The target is a probable peptidyl-glycine alpha-amidating monooxygenase, pamn-1 isoform X1, from the snail Biomphalaria glabrata; the sequence may cover just one domain.

Target sequence: MCKNSHPVILFAQAKNAPPTILPKDAEDEDHSGLKIYVTHKKQPYVAGVFFLASASFTIPQGHSSFPVDVGCRFSKEKSIFPFAYKPHAHGLGRDITGYQYNGSYHEIDKGHPQWPQTFYPVTNKIEVKNGDYLLGRCTYDSTSMDCPVNVGSTGNDEMCNFYIVFYTDSSVQEPYGECLGTARAEF

The site spans strands bearing Asp69, Arg73 and several tyrosines, together with neighbouring loops. The binder is an antibody Fv, numbered sequentially along each chain.

Starting design: VH: EVQLQQSGPELVKPGASVKMSCKASGYTFTSYFMHWVKQKPGQGLEWIGFINPSNGNTKYNEKFKGKATLTSDKSSSTAYMELSSLTSKDSAVYYCARENEEIQVIYYWGQGTTLTVSS VL: DVLMTQTPLSLPVSLGDQASISCRSSQSDPEDFPVNTVEWYLQKPGQSPKLLIYKVSNRASGVPDRFSGSGSGTDFTLKISRVEAEDLGVYYCFQETPVQATFGGGTKLEIK

All structures and binding outcomes here are computational predictions, plausible estimates rather than measured results. Each mutant is compared with the parent, the best design up to that point.

## Mutant 1

Problem: How does heavy-chain Phe50Leu with light-chain Val56His fare?

Solution: It scores far below the parent and has no reliable pose. In the parent, heavy-chain Phe50 in CDR-H2 rests against target Arg73, while light-chain Val56 in CDR-L2 makes no lasting contact. Losing an aromatic face beside arginine may hurt, but the substitutions are not tested separately.

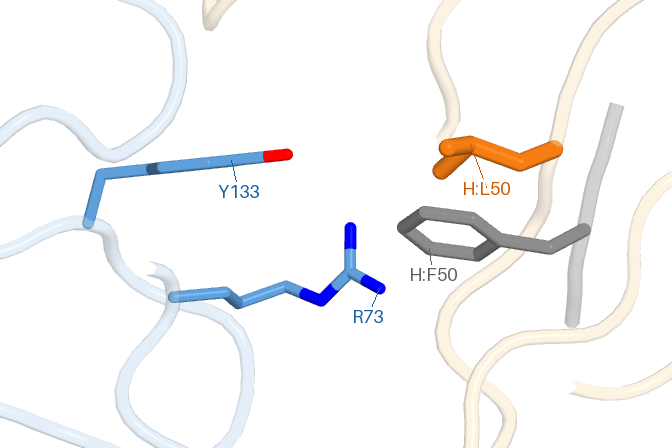
Heavy-chain Phe50Leu near target Arg73 and Tyr133, with the old side chain gray, the new one orange and target residues blue. In every panel, a dashed line is a polar contact in that particular model; some don't hold up in repeat predictions, and the text doesn't count them.

## Mutant 2

Problem: What follows from heavy-chain Glu99Gln with light-chain Asp32Val/Phe33Met/Pro34Arg?

Solution: Predicted affinity falls steeply, and the model cannot place the antibody confidently. Heavy-chain Glu99 in CDR-H3 forms a salt bridge with target Arg73, which neutral glutamine cannot preserve. In CDR-L1, light-chain Phe33 lies among target Asp69, Tyr99, Tyr105 and Leu135 through Arg137, while its two neighbours only graze the surface. Disturbing either patch could explain the loss.

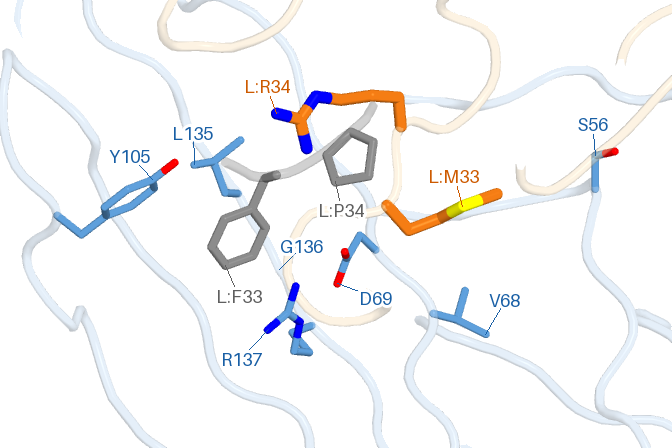
Light-chain Phe33Met/Pro34Arg overlaid on the parent's pose, near target Asp69, Tyr105, Leu135 and Arg137.

## Mutant 3

Problem: What does light-chain Asp32Phe/Pro98Tyr do?

Solution: It is predicted to weaken binding greatly, leaving the pose uncertain. Light-chain Pro98 in CDR-L3 nestles against target Tyr101, Tyr133 and Leu135; tyrosine may be too large there and also frees the backbone. The other substitution adds bulk where light-chain Asp32 only brushes target Tyr105.

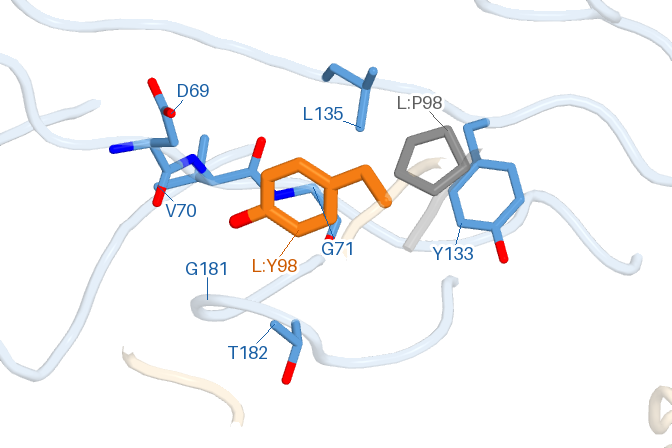
Light-chain Pro98Tyr with target Asp69, Val70, Tyr133 and Leu135.

## Mutant 4

Problem: How does light-chain Phe33Ile/Pro98Met compare?

Solution: It is far inferior by the score, with no dependable pose. Both original residues cover target Leu135 and nearby tyrosines. The replacements remain hydrophobic, suggesting that shape matters in at least one position.

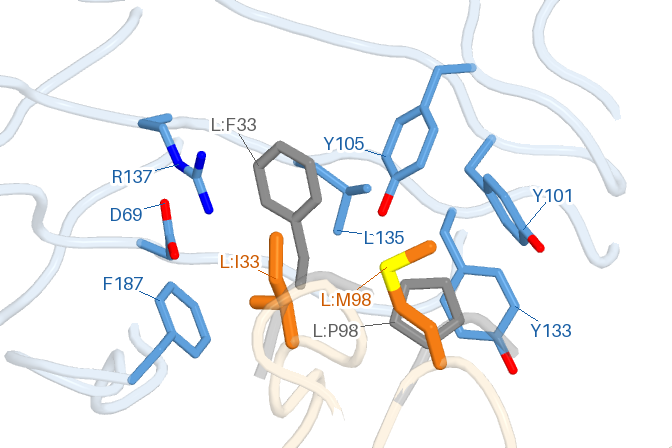
Light-chain Phe33Ile/Pro98Met with target Tyr101, Tyr105, Tyr133 and Leu135.

## Mutant 5

Problem: What is the effect of light-chain Phe33Leu/Ser57Ile?

Solution: It scores about level with the parent, which is retained. Light-chain Leu33 keeps the packing against target Tyr99, Tyr105 and Leu135 and the backbone hydrogen bond to Tyr105, but loses Asp69, Gly136 and Arg137. New contacts from light-chain Asp32 and Pro98 to target Tyr105, and light-chain Val99 to target Tyr101, may compensate. Light-chain position 57 stays peripheral.

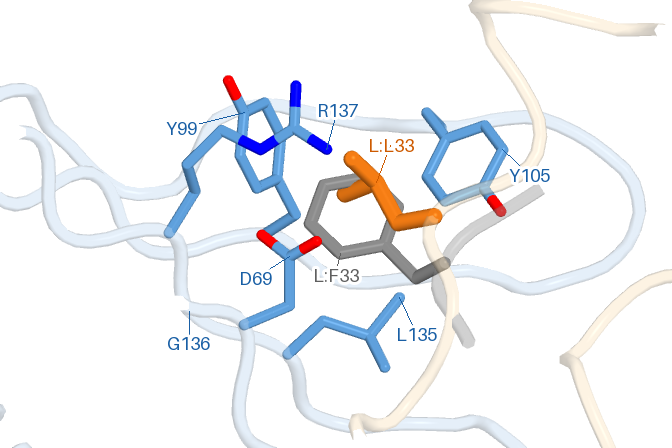
Light-chain Phe33Leu with target Tyr99, Tyr105, Leu135 and Arg137.

## Mutant 6

Problem: What happens with heavy-chain Phe33Met and light-chain Phe33Tyr/Val35Tyr/Glu96Asp?

Solution: Predicted affinity drops sharply, and no convincing pose emerges. In the parent, heavy-chain Phe33 in CDR-H1 covers target Arg73 and Gly131, and light-chain Glu96 forms a salt bridge to Arg73 and a hydrogen bond to Tyr133. Aspartate may not reach both, and the new tyrosines may crowd CDR-L1. No single cause is isolated.

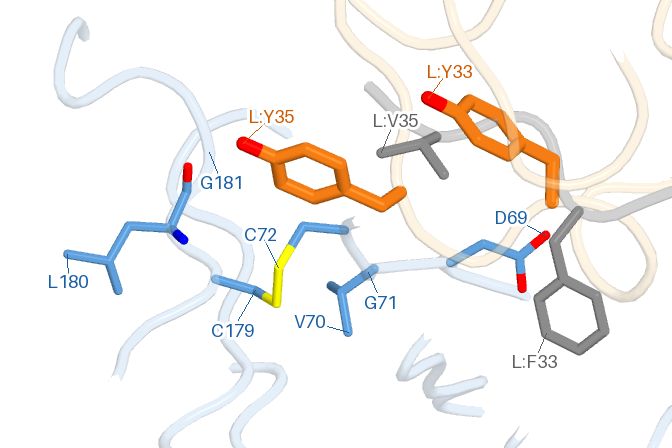
Light-chain Phe33Tyr/Val35Tyr overlaid on the parent's pose, near target Asp69, Val70 and Gly71.

## Mutant 7

Problem: Where does light-chain Asn36Asp/Val99His rank?

Solution: It scores above the parent and replaces it. Light-chain Val99 only skims target Tyr101 and Tyr105, whereas histidine both packs against Tyr101 and hydrogen-bonds to it. A polar ring suits a tyrosine partner and plausibly explains the gain. Light-chain Asp36 makes only light contact with target Val68 and Asp69, so its share is unclear.

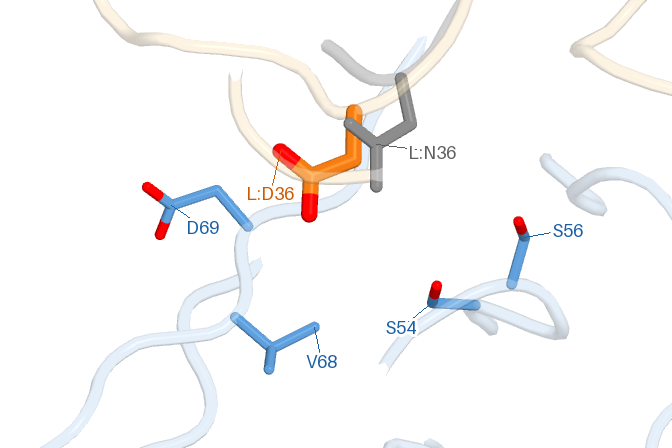
Light-chain Asn36Asp with target Ser54, Ser56, Val68 and Asp69.

## Mutant 8

Problem: How does heavy-chain Phe33Thr with light-chain Pro98Tyr perform?

Solution: The pair scores far below the parent, without a trustworthy pose. Small, polar threonine probably covers less of target Arg73, Asn130 and Gly131 than phenylalanine does. Tyrosine again replaces the proline beside target Tyr101, Tyr133 and Leu135, making it a recurring suspect, though never tested alone.

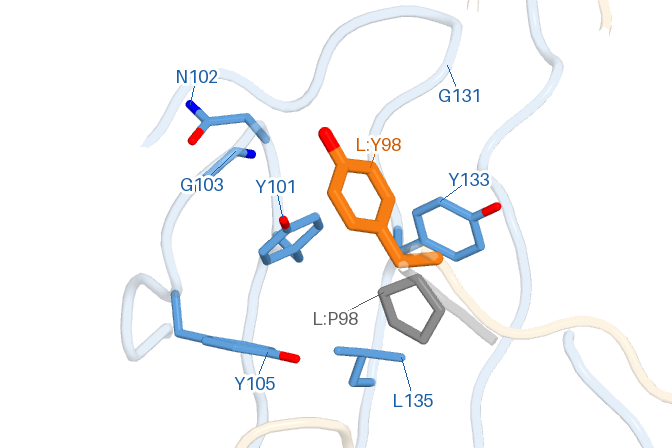
Light-chain Pro98Tyr overlaid on the parent's pose, near target Tyr101, Tyr133 and Leu135.

## Mutant 9

Problem: What comes of light-chain Asp32Thr/Phe33Tyr?

Solution: Binding is predicted to weaken severely, and the placement becomes unreliable. Tyrosine adds a hydroxyl to the ring lodged among target Asp69, Tyr99, Tyr105 and Leu135, where it may lack room. Although light-chain Asp32 hardly meets the target, replacing it could also reshape the loop.

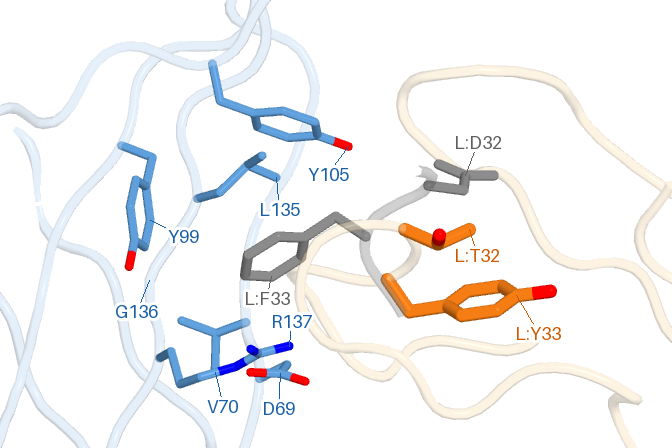
Light-chain Asp32Thr/Phe33Tyr overlaid on the parent's pose, near target Asp69, Tyr99, Tyr105 and Leu135.

## Mutant 10

Problem: What does light-chain Pro34Gln/Val35Leu change?

Solution: Predicted affinity rises, and this becomes the parent. Both original residues make only glancing contacts. Now light-chain Gln34 forms a backbone hydrogen bond with target Asp69, and the longer Leu35 lies along target Asp69, Val70 and Gly71. Removing proline frees a backbone NH and may let the loop resettle.

Light-chain Asp32, Thr97 and His99 gain hydrogen bonds to target Arg137, Tyr133 and Tyr105 respectively. Light-chain Phe33 gives up its bond to Tyr105 and its contact with Gly136.

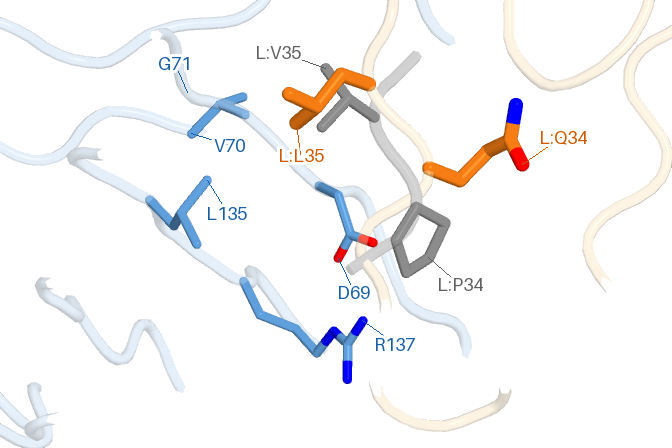
Light-chain Pro34Gln/Val35Leu with target Asp69, Val70, Gly71 and Arg137.

## Mutant 11

Problem: How does heavy-chain Tyr32Phe/Phe33Ile/Glu99Asp with light-chain Gln100Ser fare?

Solution: It is superior by the score and is carried forward. The pose shifts, and heavy-chain Phe32 meets target Glu77, where tyrosine has no steady contact. Heavy-chain Ile33 still covers target Arg73 and Gly131 and adds a backbone hydrogen bond to Asn130. Heavy-chain Asp99 preserves the Arg73 salt bridge and also hydrogen-bonds to target Ser75. Light-chain position 100 remains out of contact.

Heavy-chain Ser31 and Glu101 gain contacts with the target's loops, while heavy-chain Phe50, Asn52 and Gln104 lose some. The shorter acid may allow a closer fit, but credit belongs to the set.

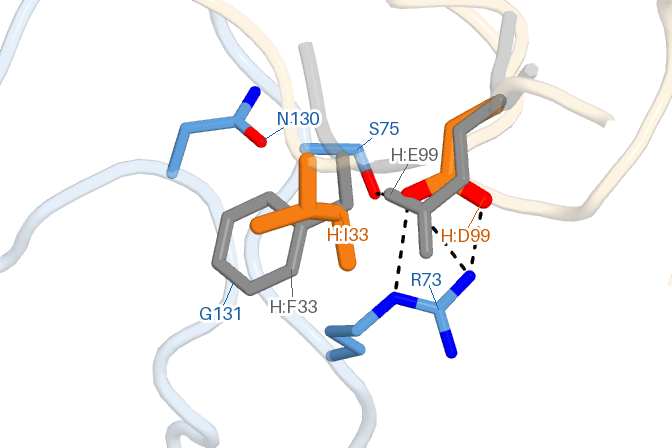
Heavy-chain Phe33Ile/Glu99Asp, with the old binder overlaid on the new pose, near target Arg73, Ser75, Asn130 and Gly131.

## Mutant 12

Problem: What results from heavy-chain Ile33Lys/Phe50His?

Solution: It is predicted to weaken binding markedly, with no credible pose. Lysine puts a positive charge where isoleucine packs against target Arg73, so repulsion is a likely cause. Heavy-chain Phe50 now only grazes the target, though histidine there may still contribute.

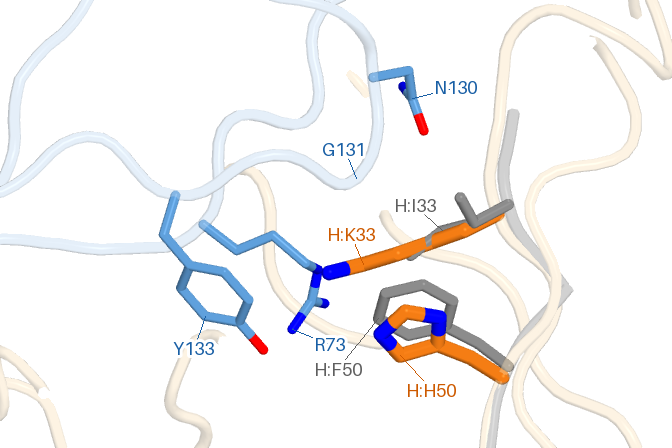
Heavy-chain Ile33Lys/Phe50His overlaid on the parent's pose, near target Arg73, Asn130, Gly131 and Tyr133.

## Mutant 13

Problem: How does heavy-chain Ser31Glu/Asp99Thr/Val105Leu/Ile106Val compare?

Solution: Predicted affinity falls a long way. Heavy-chain Thr99 loses the salt bridge to target Arg73 and the bond to Ser75. Heavy-chain Glu31 keeps serine's contacts but brings a like charge close to target Glu77. Heavy-chain Phe32, Ile33 and Glu101 also lose loop contacts. Positions 105 and 106 have little or no target contact, so the charge changes are the likelier causes.

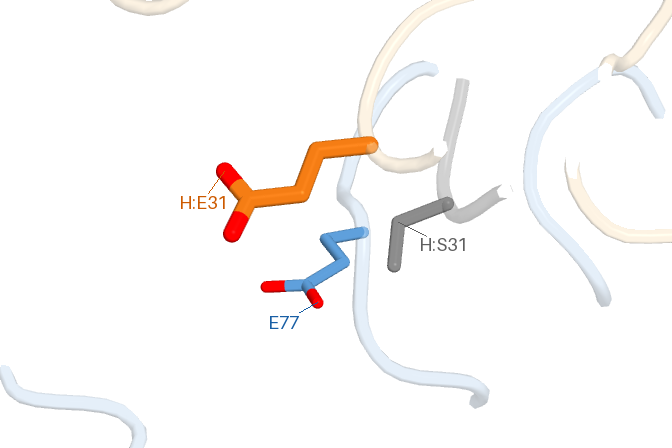
Heavy-chain Ser31Glu beside target Glu77.

## Mutant 14

Problem: What happens with heavy-chain Phe32His and light-chain Phe33Leu?

Solution: This mutant is much inferior by the score. Heavy-chain His32 keeps target Glu77 and adds a hydrogen bond to Asn130. Light-chain Leu33, however, leaves the tyrosine patch for target Arg184 and Ala185, and light-chain Glu31 and Gln34 lose their bonds to target Tyr105 and Asp69. Leucine is tolerated in mutant 5, so the displacement may depend on the remodelled loop or the accompanying histidine.

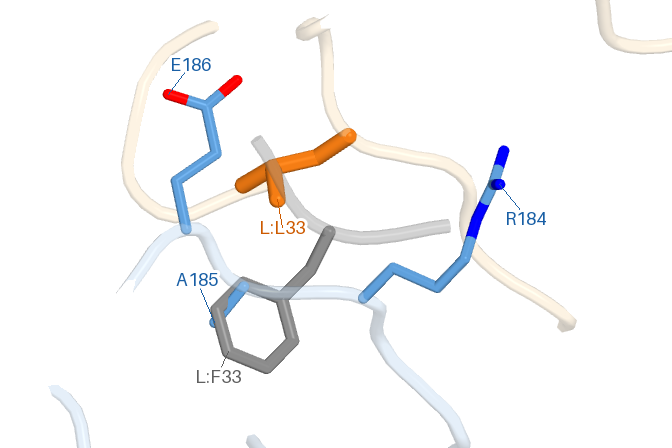
Light-chain Phe33Leu, with the old binder overlaid on the new pose, near target Arg184, Ala185 and Glu186.

## Mutant 15

Problem: What does heavy-chain Glu101Asp with light-chain Ser57Ala do?

Solution: Predicted affinity is essentially unchanged, and the parent stays. Heavy-chain Asp101 keeps the backbone hydrogen bond to target Lys76 and the like charge near Glu77, but loses glutamate's packing and its bond to the Glu77 backbone. Those contacts apparently matter little. Light-chain Ala57 merely brushes target Ala183.

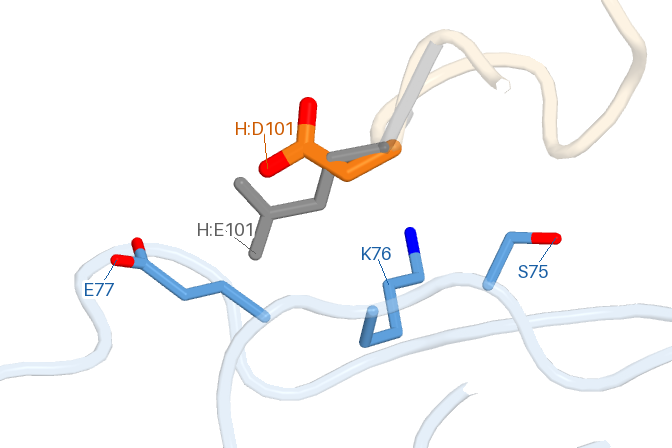
Heavy-chain Glu101Asp with target Ser75, Lys76 and Glu77.

## What the target wants

The best design is mutant 11, which scores far above the start and has a confidently modelled interface. It carries heavy-chain Tyr32Phe/Phe33Ile/Glu99Asp and light-chain Pro34Gln/Val35Leu/Asn36Asp/Val99His/Gln100Ser.

Final design: VH: EVQLQQSGPELVKPGASVKMSCKASGYTFTSFIMHWVKQKPGQGLEWIGFINPSNGNTKYNEKFKGKATLTSDKSSSTAYMELSSLTSKDSAVYYCARDNEEIQVIYYWGQGTTLTVSS VL: DVLMTQTPLSLPVSLGDQASISCRSSQSDPEDFQLDTVEWYLQKPGQSPKLLIYKVSNRASGVPDRFSGSGSGTDFTLKISRVEAEDLGVYYCFQETPHSATFGGGTKLEIK

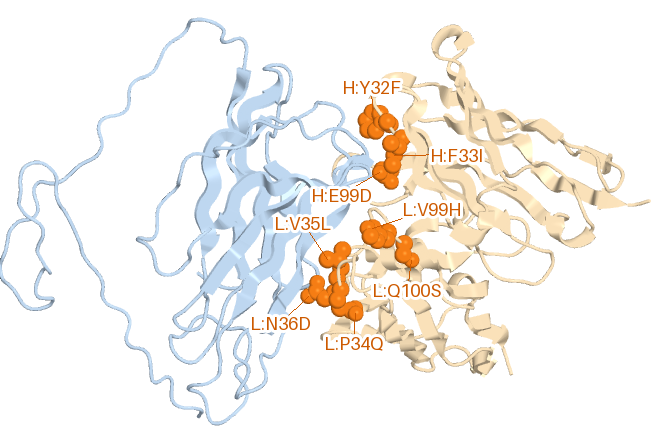
The final complex, with the target pale blue, the binder pale orange and side chains that differ from the start as orange spheres.

The predictions favor flanking target Arg73 with acids, heavy-chain Asp99 and light-chain Glu96, and covering it with a hydrophobic residue such as heavy-chain Ile33. Around the target's tyrosines and Leu135, they favor light-chain Phe33, compact Pro98 and a polar ring at His99. Light-chain Gln34 and Leu35 fit the strand from target Asp69 to Gly71, while light-chain Asp36 hydrogen-bonds to target Ser54 and Ser56 in the final model.

Since substitutions always come in groups, the cautions are inferences. The predictions argue against neutralizing heavy-chain position 99, placing a positive charge beside target Arg73, adding another acid near target Glu77, and putting tyrosine at light-chain position 33 or 98.